# Mutating a minibinder against a mycobacterial sulfate transporter

The target was a sulfate transporter from Mycobacterium, possibly just one domain of it.

Target sequence: MSATIARPASNLTPRYRTTAIDCGAAHIRAHCRHLAIVVTIEGTIDAGNIDRVTDYIRQCSLVKNAVVLDLSGVTSFDPSAISMLYVLDDSCRAAGVEWALVPSLHVLDVLGSTGHETVFPLTHSAREALHNFADMISRRRELLLPLIKKTA

The starting design, and first parent, was a 91-residue minibinder: SKERKVEVGGDIYTWTIDPNGKVDIAGKIKRGDVTVILDAYVKVEGNTIYVLYADIYPEEEADKKEFMKIANKVAKNFDELLKKVLKQINQ

Computed backbone of the complex, before any changes:
């Protein structure tokens, strides 16, 4: 007796789409994943590049998809860069999508020293964030199924 | 829970059960300069596997044709992988 596999009718299509850009001392990559866009930033975010970095992540949030902002590779994070996190939070809220922040120790230090340690949706990794998004979507579908079947 | 291994098509995949009771399945398939990642997250109820998340993507920037060749093989083997994982869970 073979197992039953329940998945969307769409096939498991490999996802190659990746973009990359340098914003001064920051290297930014965006990967379109199944449930979210994963934006990874490495290096330095400071007053010199914050406008370009913020514009890039805002563009990524316009796709009406959940966002993972992975800052685990950020080694220097100016307190003024907290504005970038508020911009993303506002954009995701306006679009009705979830987002998650993967901090580095440097980012955590700045969030703590400025009183922002509980303001943003922190997660331990992009993988954890994506699995949490999948859980939320699955739970919403389970809650809606009785309502949909009611009209049949 | 403890990481387990399963082989499909000559490639090794790993899986574990996370704190939410879901199954976390991973693969890292290297061929020359290209590394292909499989990330799957599934819910198992009895003999049914519900795929909550599944993705196949390159670990690093890679040649598209080389990536797609490997990734398409991984995609073709995915249902067999899930069935083998289920079999190990039921043991």
């Amino acid at each position: 007796m073979s197992a039953t596999i329940a998945r969307p009718a769409s096939n498991l299509t490999p996802r190659y789409r990746t973009t990359a850009i340098d914003c001064g001392a920051a290297h930014i990559r965006a990967h379109c994943r199944h449930l979210a866009i994963v934006v990874t930033i490495e290096g330095t975010i400071d007053a010199g590049n914050i406008d370009r970095v913020t514009d890039y992540i805002r563009q990524c949030s316009l796709v009406k998809n959940a966002v993972v902002l992975d800052l685990s590779g950020v080694t220097s994070f100016d307190p003024s860069a907290i504005s970038m996190l508020y911009v993303l939070d506002d954009s995701c809220r306006a679009a009705g999508v979830e987002w998650a922040l993967v901090p580095s120790l440097h980012v955590l230090d700045v969030l703590g020293s400025t009183g922002h340690e509980t303001v943003f949706p922190l997660t331990h990794s992009a993988r954890e964030a994506l699995h949490n998004f999948a859980d939320m979507i699955s739970r919403r579908r389970e809650l809606l199924l009785p309502l949909i079947k009611k009209t049949a | 829970s403890k990481e387990r291994k399963v082989e499909v098509g000559g490639d090794i995949y790993t899986w574990t059960i996370d704190p939410n009771g879901k199954v976390d399945i991973a693969g890292k398939i290297k061929r020359g300069d290209v590394t292909v990642i499989l990330d799957a997250y599934v819910k198992v109820e009895g003999n049914t596997i519900y795929v909550l998340y599944a993705d196949i993507y390159p670990e690093e920037e890679a040649d598209k044709k080389e990536f797609m060749k490997i990734a398409n093989k991984v995609a073709k083997n995915f249902d067999e992988l899930l069935k083998k994982v289920l079999k190990q869970i039921n043991q």

The site on the target comprised an extended N-terminal stretch (Ser2 to Tyr16), a region of strands and a loop (Thr18 to Leu35), and one face of a helix (Arg127 to Glu142). The binder met it with a β-sheet, loops and a helix. All structures and outcomes here were computed, with nothing measured in a laboratory.

## 1. Glu60Lys

Binder Glu60, in a loop, only grazed target Arg29. Reversing its charge left predicted binding essentially unchanged. Lys60 was just as distant from the arginine, so charge probably mattered little in this loop arrangement.

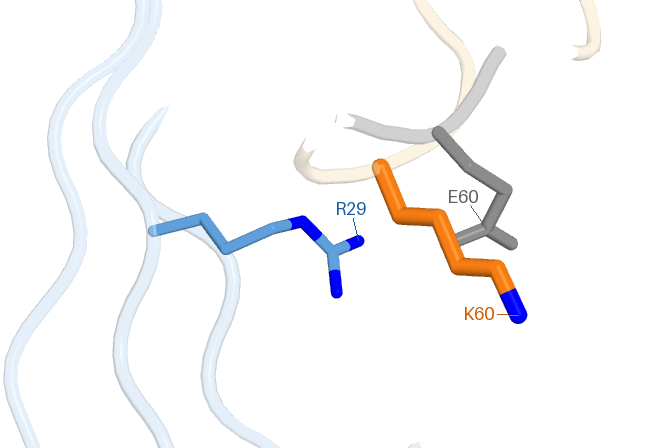
Glu60Lys near target Arg29, with the old side chain gray, the new one orange and target residues blue. Here and below, any dashes link polar atoms that lie close in one sampled model; the text goes by what most predictions agree on, which may be fewer bonds.

## 2. Tyr41Glu

Tyr41, on the binder's fourth strand, rested against His131 of the target helix. With glutamate there, predicted affinity decreased sharply. Glu41 still touched His131 but lay close to target Asp135, suggesting that like-charge repulsion compounded the loss of the aromatic ring.

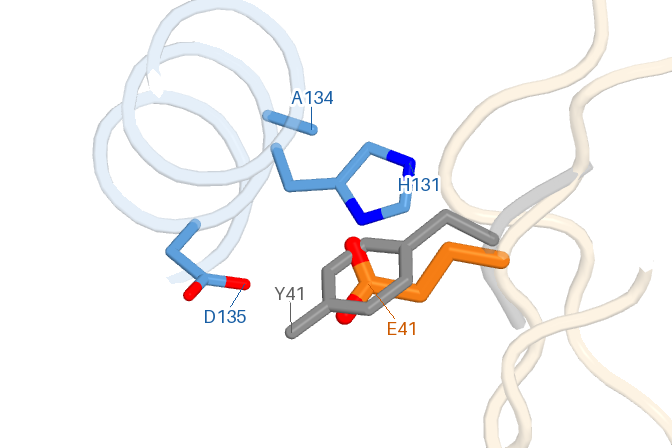
Tyr41Glu with target His131, Ala134 and Asp135.

## 3. Asp24Gly, Ile56Ser and Leu82Thr

Binder Asp24 formed a salt bridge with target Arg127 and touched His131. Ile56 packed against target Leu12 and Pro14 and made a backbone hydrogen bond with Arg15, while Leu82 met target Ile5. The mutant underperformed in silico. All three smaller residues largely lost their partners, so any of them could have been responsible.

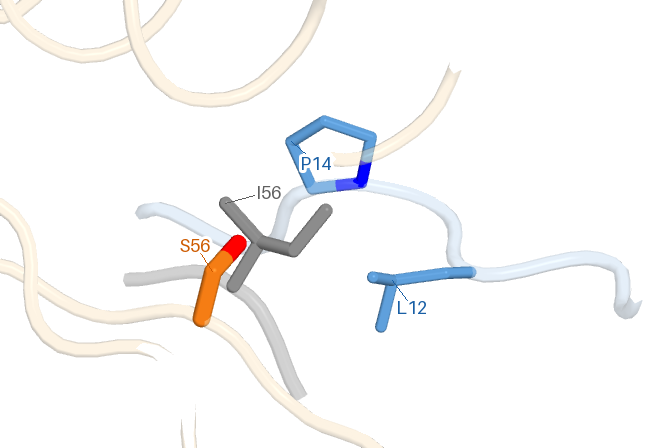
Ile56Ser with target Leu12 and Pro14.

## 4. Lys22Arg, Asp55Lys and Ile56Tyr

Binder Lys22 paired with target Asp135. Asp55, on the fifth strand, paired with target Arg15, lay against Arg33 and His34, and hydrogen-bonded to the His34 backbone. Neighbouring Ile56 covered target Leu12 and Pro14. Together, the mutations were predicted to destabilize the complex severely, and no reliable pose emerged. A lysine among arginines and an oversized tyrosine were both plausible causes.

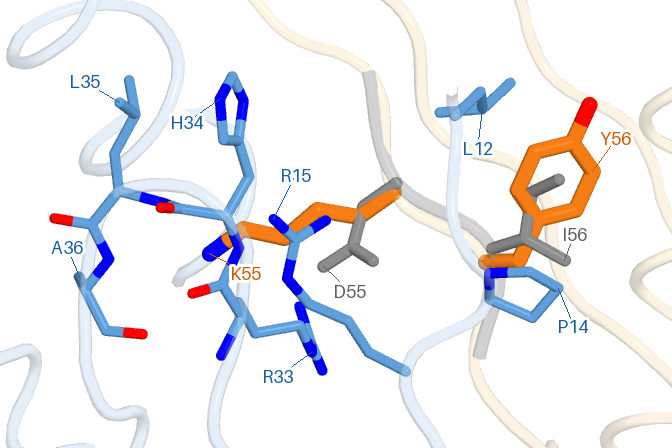
Asp55Lys and Ile56Tyr laid onto the parent's pose, with target Leu12, Pro14, Arg15 and Arg33 to Ala36.

## 5. Lys22Leu

This mutation affected only binder Lys22, which bridged to target Asp135 but also sat near positively charged Arg139. The modelled interaction got weaker. Leu22 hardly reached Asp135, so the salt bridge had apparently been worth more than any repulsion cost.

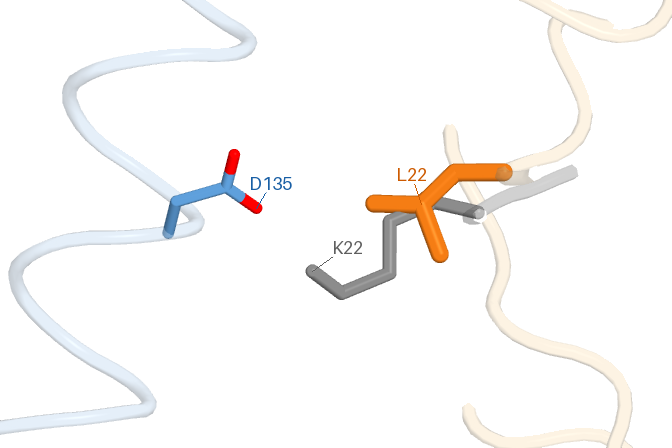
Lys22Leu with target Asp135.

## 6. Asn20Gln, Asp39Glu and Asp55Val

Binder Asn20 brushed target Asp135, Asp39 engaged Arg127 and His131, and Asp55 sat against Arg15, Arg33 and His34. Predicted binding was about the same. Gln20 made no lasting contact, the longer Glu39 formed salt bridges with both target Arg33 and Arg127, and Val55 packed against the aspartate's former neighbours. An acid at binder position 55 thus seemed dispensable, although Glu39 may have compensated.

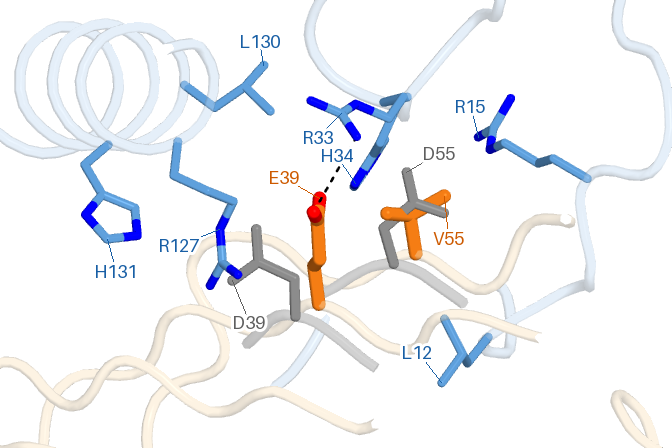
Asp55Val and Asp39Glu with target residues including Arg15, Arg33, His34 and Arg127.

## 7. Asp55Tyr

Here tyrosine alone replaced binder Asp55, beside target Arg15, Arg33 and His34. Predicted affinity fell steeply, and the binder could not be placed with confidence. Since compact valine had been tolerated, the ring's bulk was a likelier problem than the lost charge.

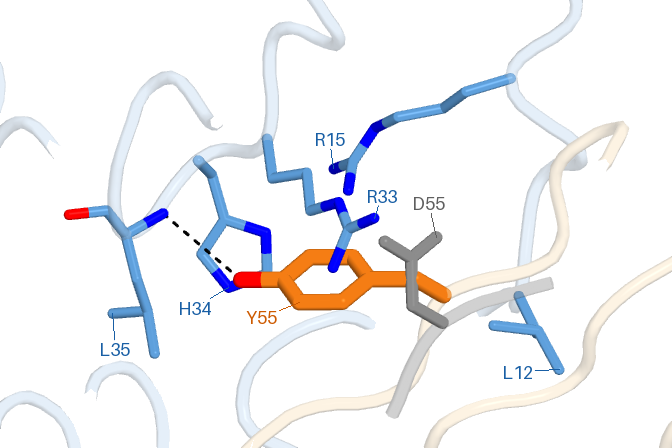
Asp55Tyr with target Leu12, Arg15, Arg33, His34 and Leu35.

## 8. Ile25Thr, Asp55Tyr and Lys64Val

The same tyrosine came with mutations at binder Ile25, which skimmed target Arg127, and Lys64, which leaned on target Tyr16. This mutant underperformed badly in silico, again without a dependable pose. Tyr55 could have accounted for that by itself, leaving the other mutations' effects unknown.

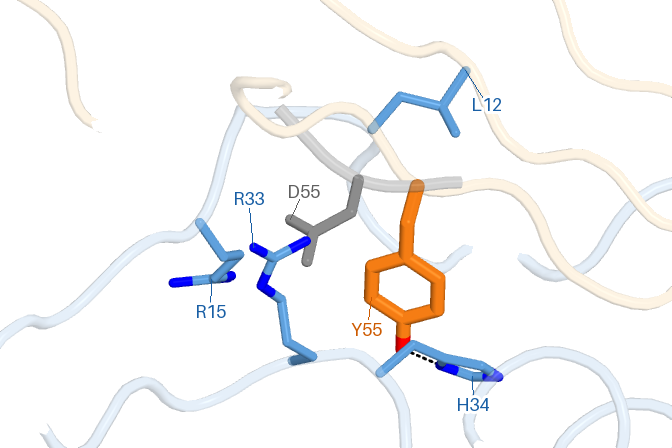
Asp55Tyr with target Leu12, Arg15, Arg33 and His34.

## 9. Tyr53His, Lys64Phe and Ala75Met

Binder Tyr53 packed against target His34, Leu35 and Leu130. In the binder's helix, Lys64 touched target Tyr16, and Ala75 just reached Leu12. The modelled interaction became much weaker, and the binder adopted a different pose. His53 scarcely met target His34, while Phe64 and Met75 found other target residues, including Ala30 and Cys32 respectively. The rearrangement could not be traced to one mutation.

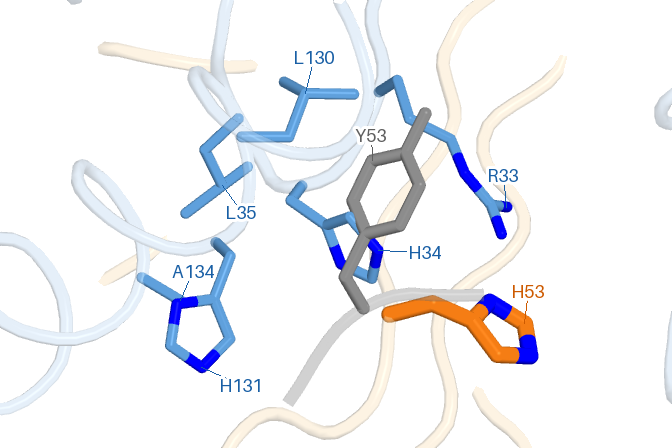
Tyr53His with target residues including His34, Leu35 and Leu130.

## 10. Tyr41Leu, Lys43His and Tyr53His

In the parent, Tyr41 lay on target His131, Lys43 paired with Glu142, and Tyr53 spanned His34, Leu35 and Leu130. Predicted binding was reduced. Leu41 held on to His131, but His43 lost the salt bridge and His53 retained only Leu35. Thinner packing, the missing charge pair or both may have been to blame.

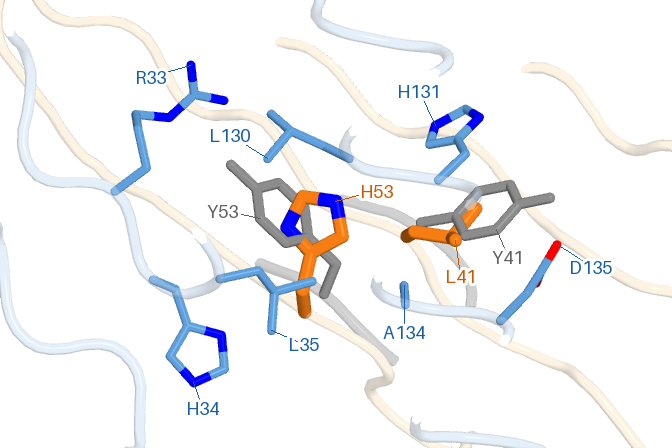
Tyr53His and Tyr41Leu with target residues including His34, Leu35, Leu130 and His131.

## 11. Glu61Val

Glu61, in a binder loop, had no consistent partner on the target. Valine was predicted to stabilize the complex, and this mutant became the parent. Val61 packed against target Thr18 and Thr19, where a small nonpolar side chain probably settled more readily than a charged one that favors water. Elsewhere, binder Asp39 gained a salt bridge with target Arg33.

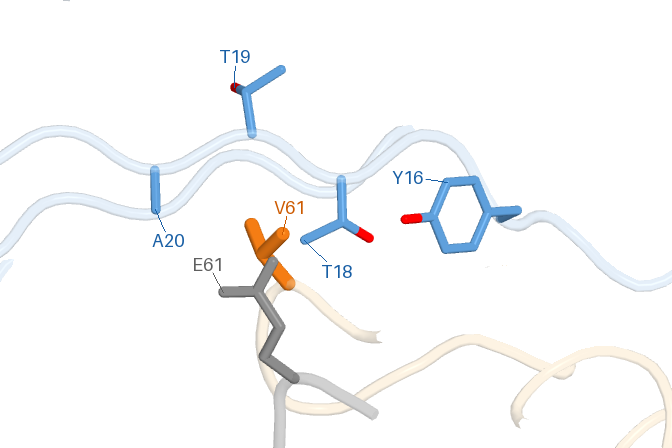
Glu61Val with target Tyr16, Thr18, Thr19 and Ala20.

## 12. Tyr41Lys

In the new parent, Tyr41 covered target His131 and Ala134. Lysine was predicted to destabilize the complex greatly and gave no trustworthy pose. It might have paired with target Asp135, yet both charges had now fared poorly here, suggesting that the broad ring itself mattered.

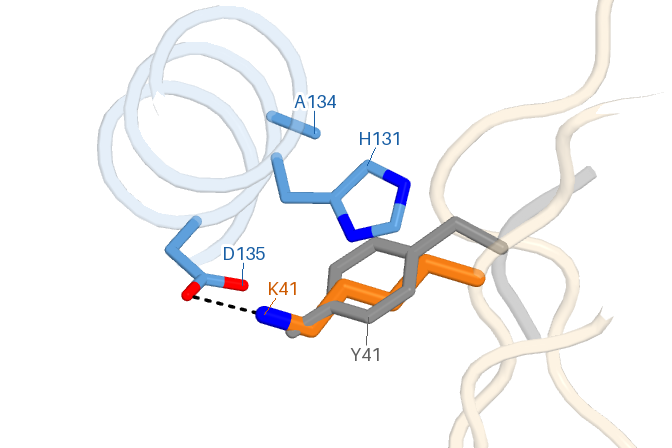
Tyr41Lys with target His131, Ala134 and Asp135.

## 13. Leu52Lys

Leu52, on the binder's fifth strand, made only glancing contact with target Ser138. With lysine, predicted affinity increased, and the mutation was carried forward alongside Val61. Lys52 formed a salt bridge with target Asp135 and a hydrogen bond with Ser138. Its length and amino group apparently suited this polar patch, and no substantial packing had been sacrificed.

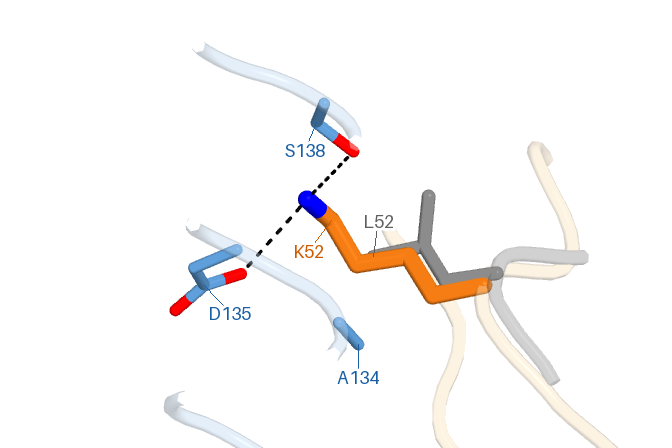
Leu52Lys with target Ala134, Asp135 and Ser138.

## 14. Asp24Thr

Binder Asp24 now packed against target Arg127 and hydrogen-bonded to His131. Threonine reduced predicted binding drastically. Thr24 touched both residues but lacked the hydrogen bond, and the salt bridges from binder Lys22 to target Asp135 and binder Asp39 to target Arg33 disappeared. The carboxylate may have organized this polar network. The mutant containing Gly24 had also fallen behind, though less far, which the contacts did not explain.

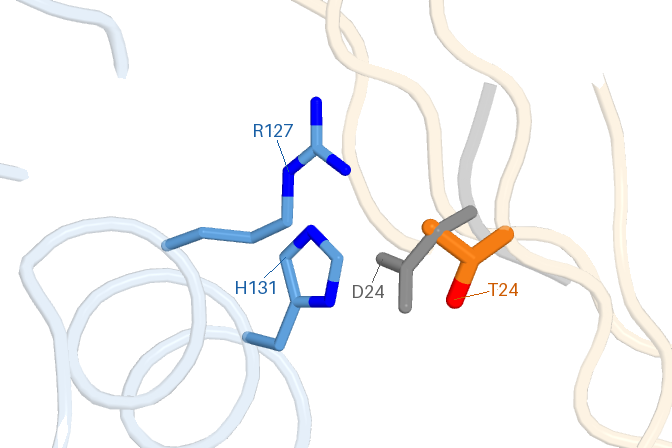
Asp24Thr with target Arg127 and His131.

## 15. Ile49Lys, Val51Phe and Asp79Glu

These binder positions faced the target's N-terminal stretch. Ile49 made backbone hydrogen bonds with Thr4 and Ala6 and touched Ile5, Val51 bonded to the Ala6 backbone and touched Arg7, and Asp79 met Ile5 and paired with Arg7. The mutant outperformed the parent in silico and replaced it, with all three mutations retained.

Lys49 kept only the backbone bond to target Ala6, Phe51 packed against Ile5, Pro8 and Ala9, and Glu79 made little contact. The stretch seemed to have resettled around the ring, trading polar contacts for nonpolar packing, but no mutant tested Phe51 alone.

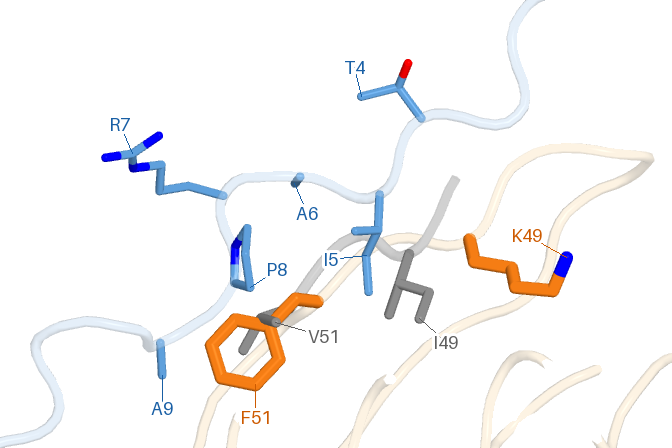
Val51Phe and Ile49Lys with target Thr4 to Ala9.

## 16. Glu60Tyr

By this stage, binder Glu60 lay against target His27 and Arg29, with a hydrogen bond to the first and a salt bridge to the second. Tyrosine made the modelled interaction far weaker. Tyr60 merely packed on Arg29, losing both polar bonds. Lysine had probably been harmless earlier because the starting design's Glu60 had no such bonds to lose.

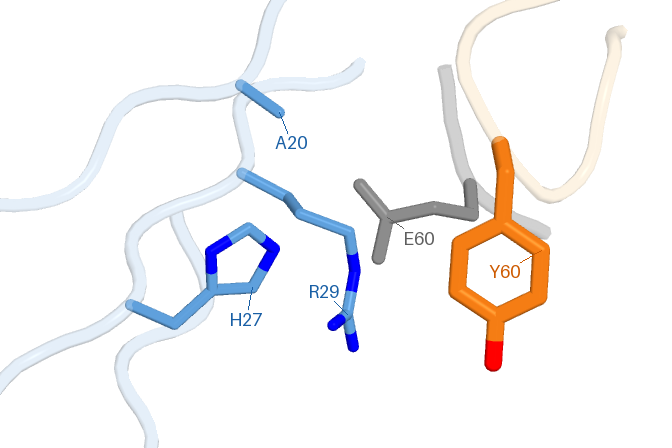
Glu60Tyr with target Ala20, His27 and Arg29.

## 17. Leu86Tyr

Leu86, near the end of the binder's helix, touched target Ile5. Predicted binding was effectively unchanged, and the parent stayed. Tyr86 had no persistent target contact, suggesting that this peripheral position contributed little.

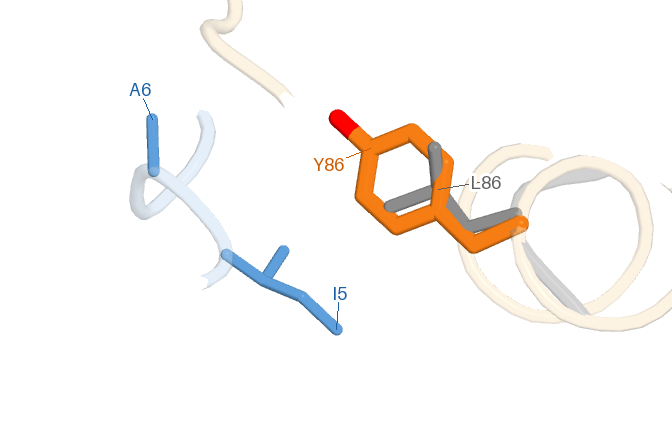
Leu86Tyr with target Ile5 and Ala6.

## The resulting design

The best design was mutant 15, carrying Ile49Lys, Val51Phe, Leu52Lys, Glu61Val and Asp79Glu. It far outperformed the starting design in silico, and its interface was predicted with confidence.

Final sequence: SKERKVEVGGDIYTWTIDPNGKVDIAGKIKRGDVTVILDAYVKVEGNTKYFKYADIYPEEVADKKEFMKIANKVAKNFEELLKKVLKQINQ

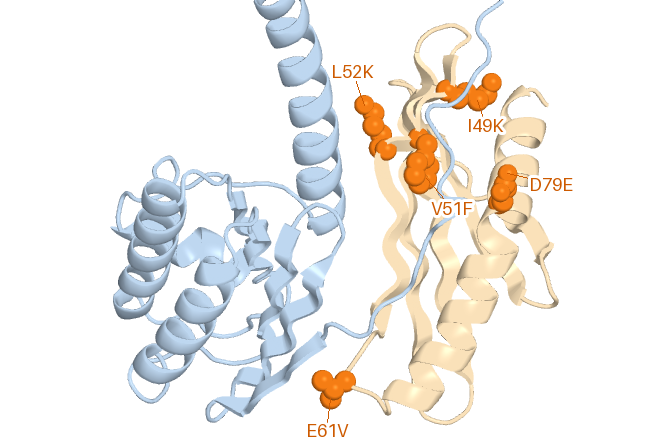
The final complex, with the target pale blue, the binder pale orange and side chains that differ from the start as orange spheres.

## What this target wanted from a binder

Against the target helix, the predictions favored an aromatic ring amid complementary charges. Binder Tyr41 covered target His131 and Ala134, Asp24 engaged Arg127 and His131, and Lys52 reached Asp135 and Ser138. An acid at binder position 39 bridged target Arg33 and Arg127. Lys22 was preferred to leucine, although its original salt bridge was absent from the final model.

Near the target's strands, the predictions favored a compact residue at binder position 55, nonpolar Val61, and Glu60 once the loop engaged target His27 and Arg29. Along the N-terminal stretch, they favored nonpolar packing from binder Phe51 and Ile56. Support for these two, and for Tyr53 against target Leu35 and Leu130, came only from combined mutations.

The changes to avoid, by these predictions, were either charge at binder position 41, bulk at 55, and loss of the carboxylate at 24 or at an engaged 60. Both single mutations that improved predicted binding gave a nearly idle position a side chain suited to the target surface beside it.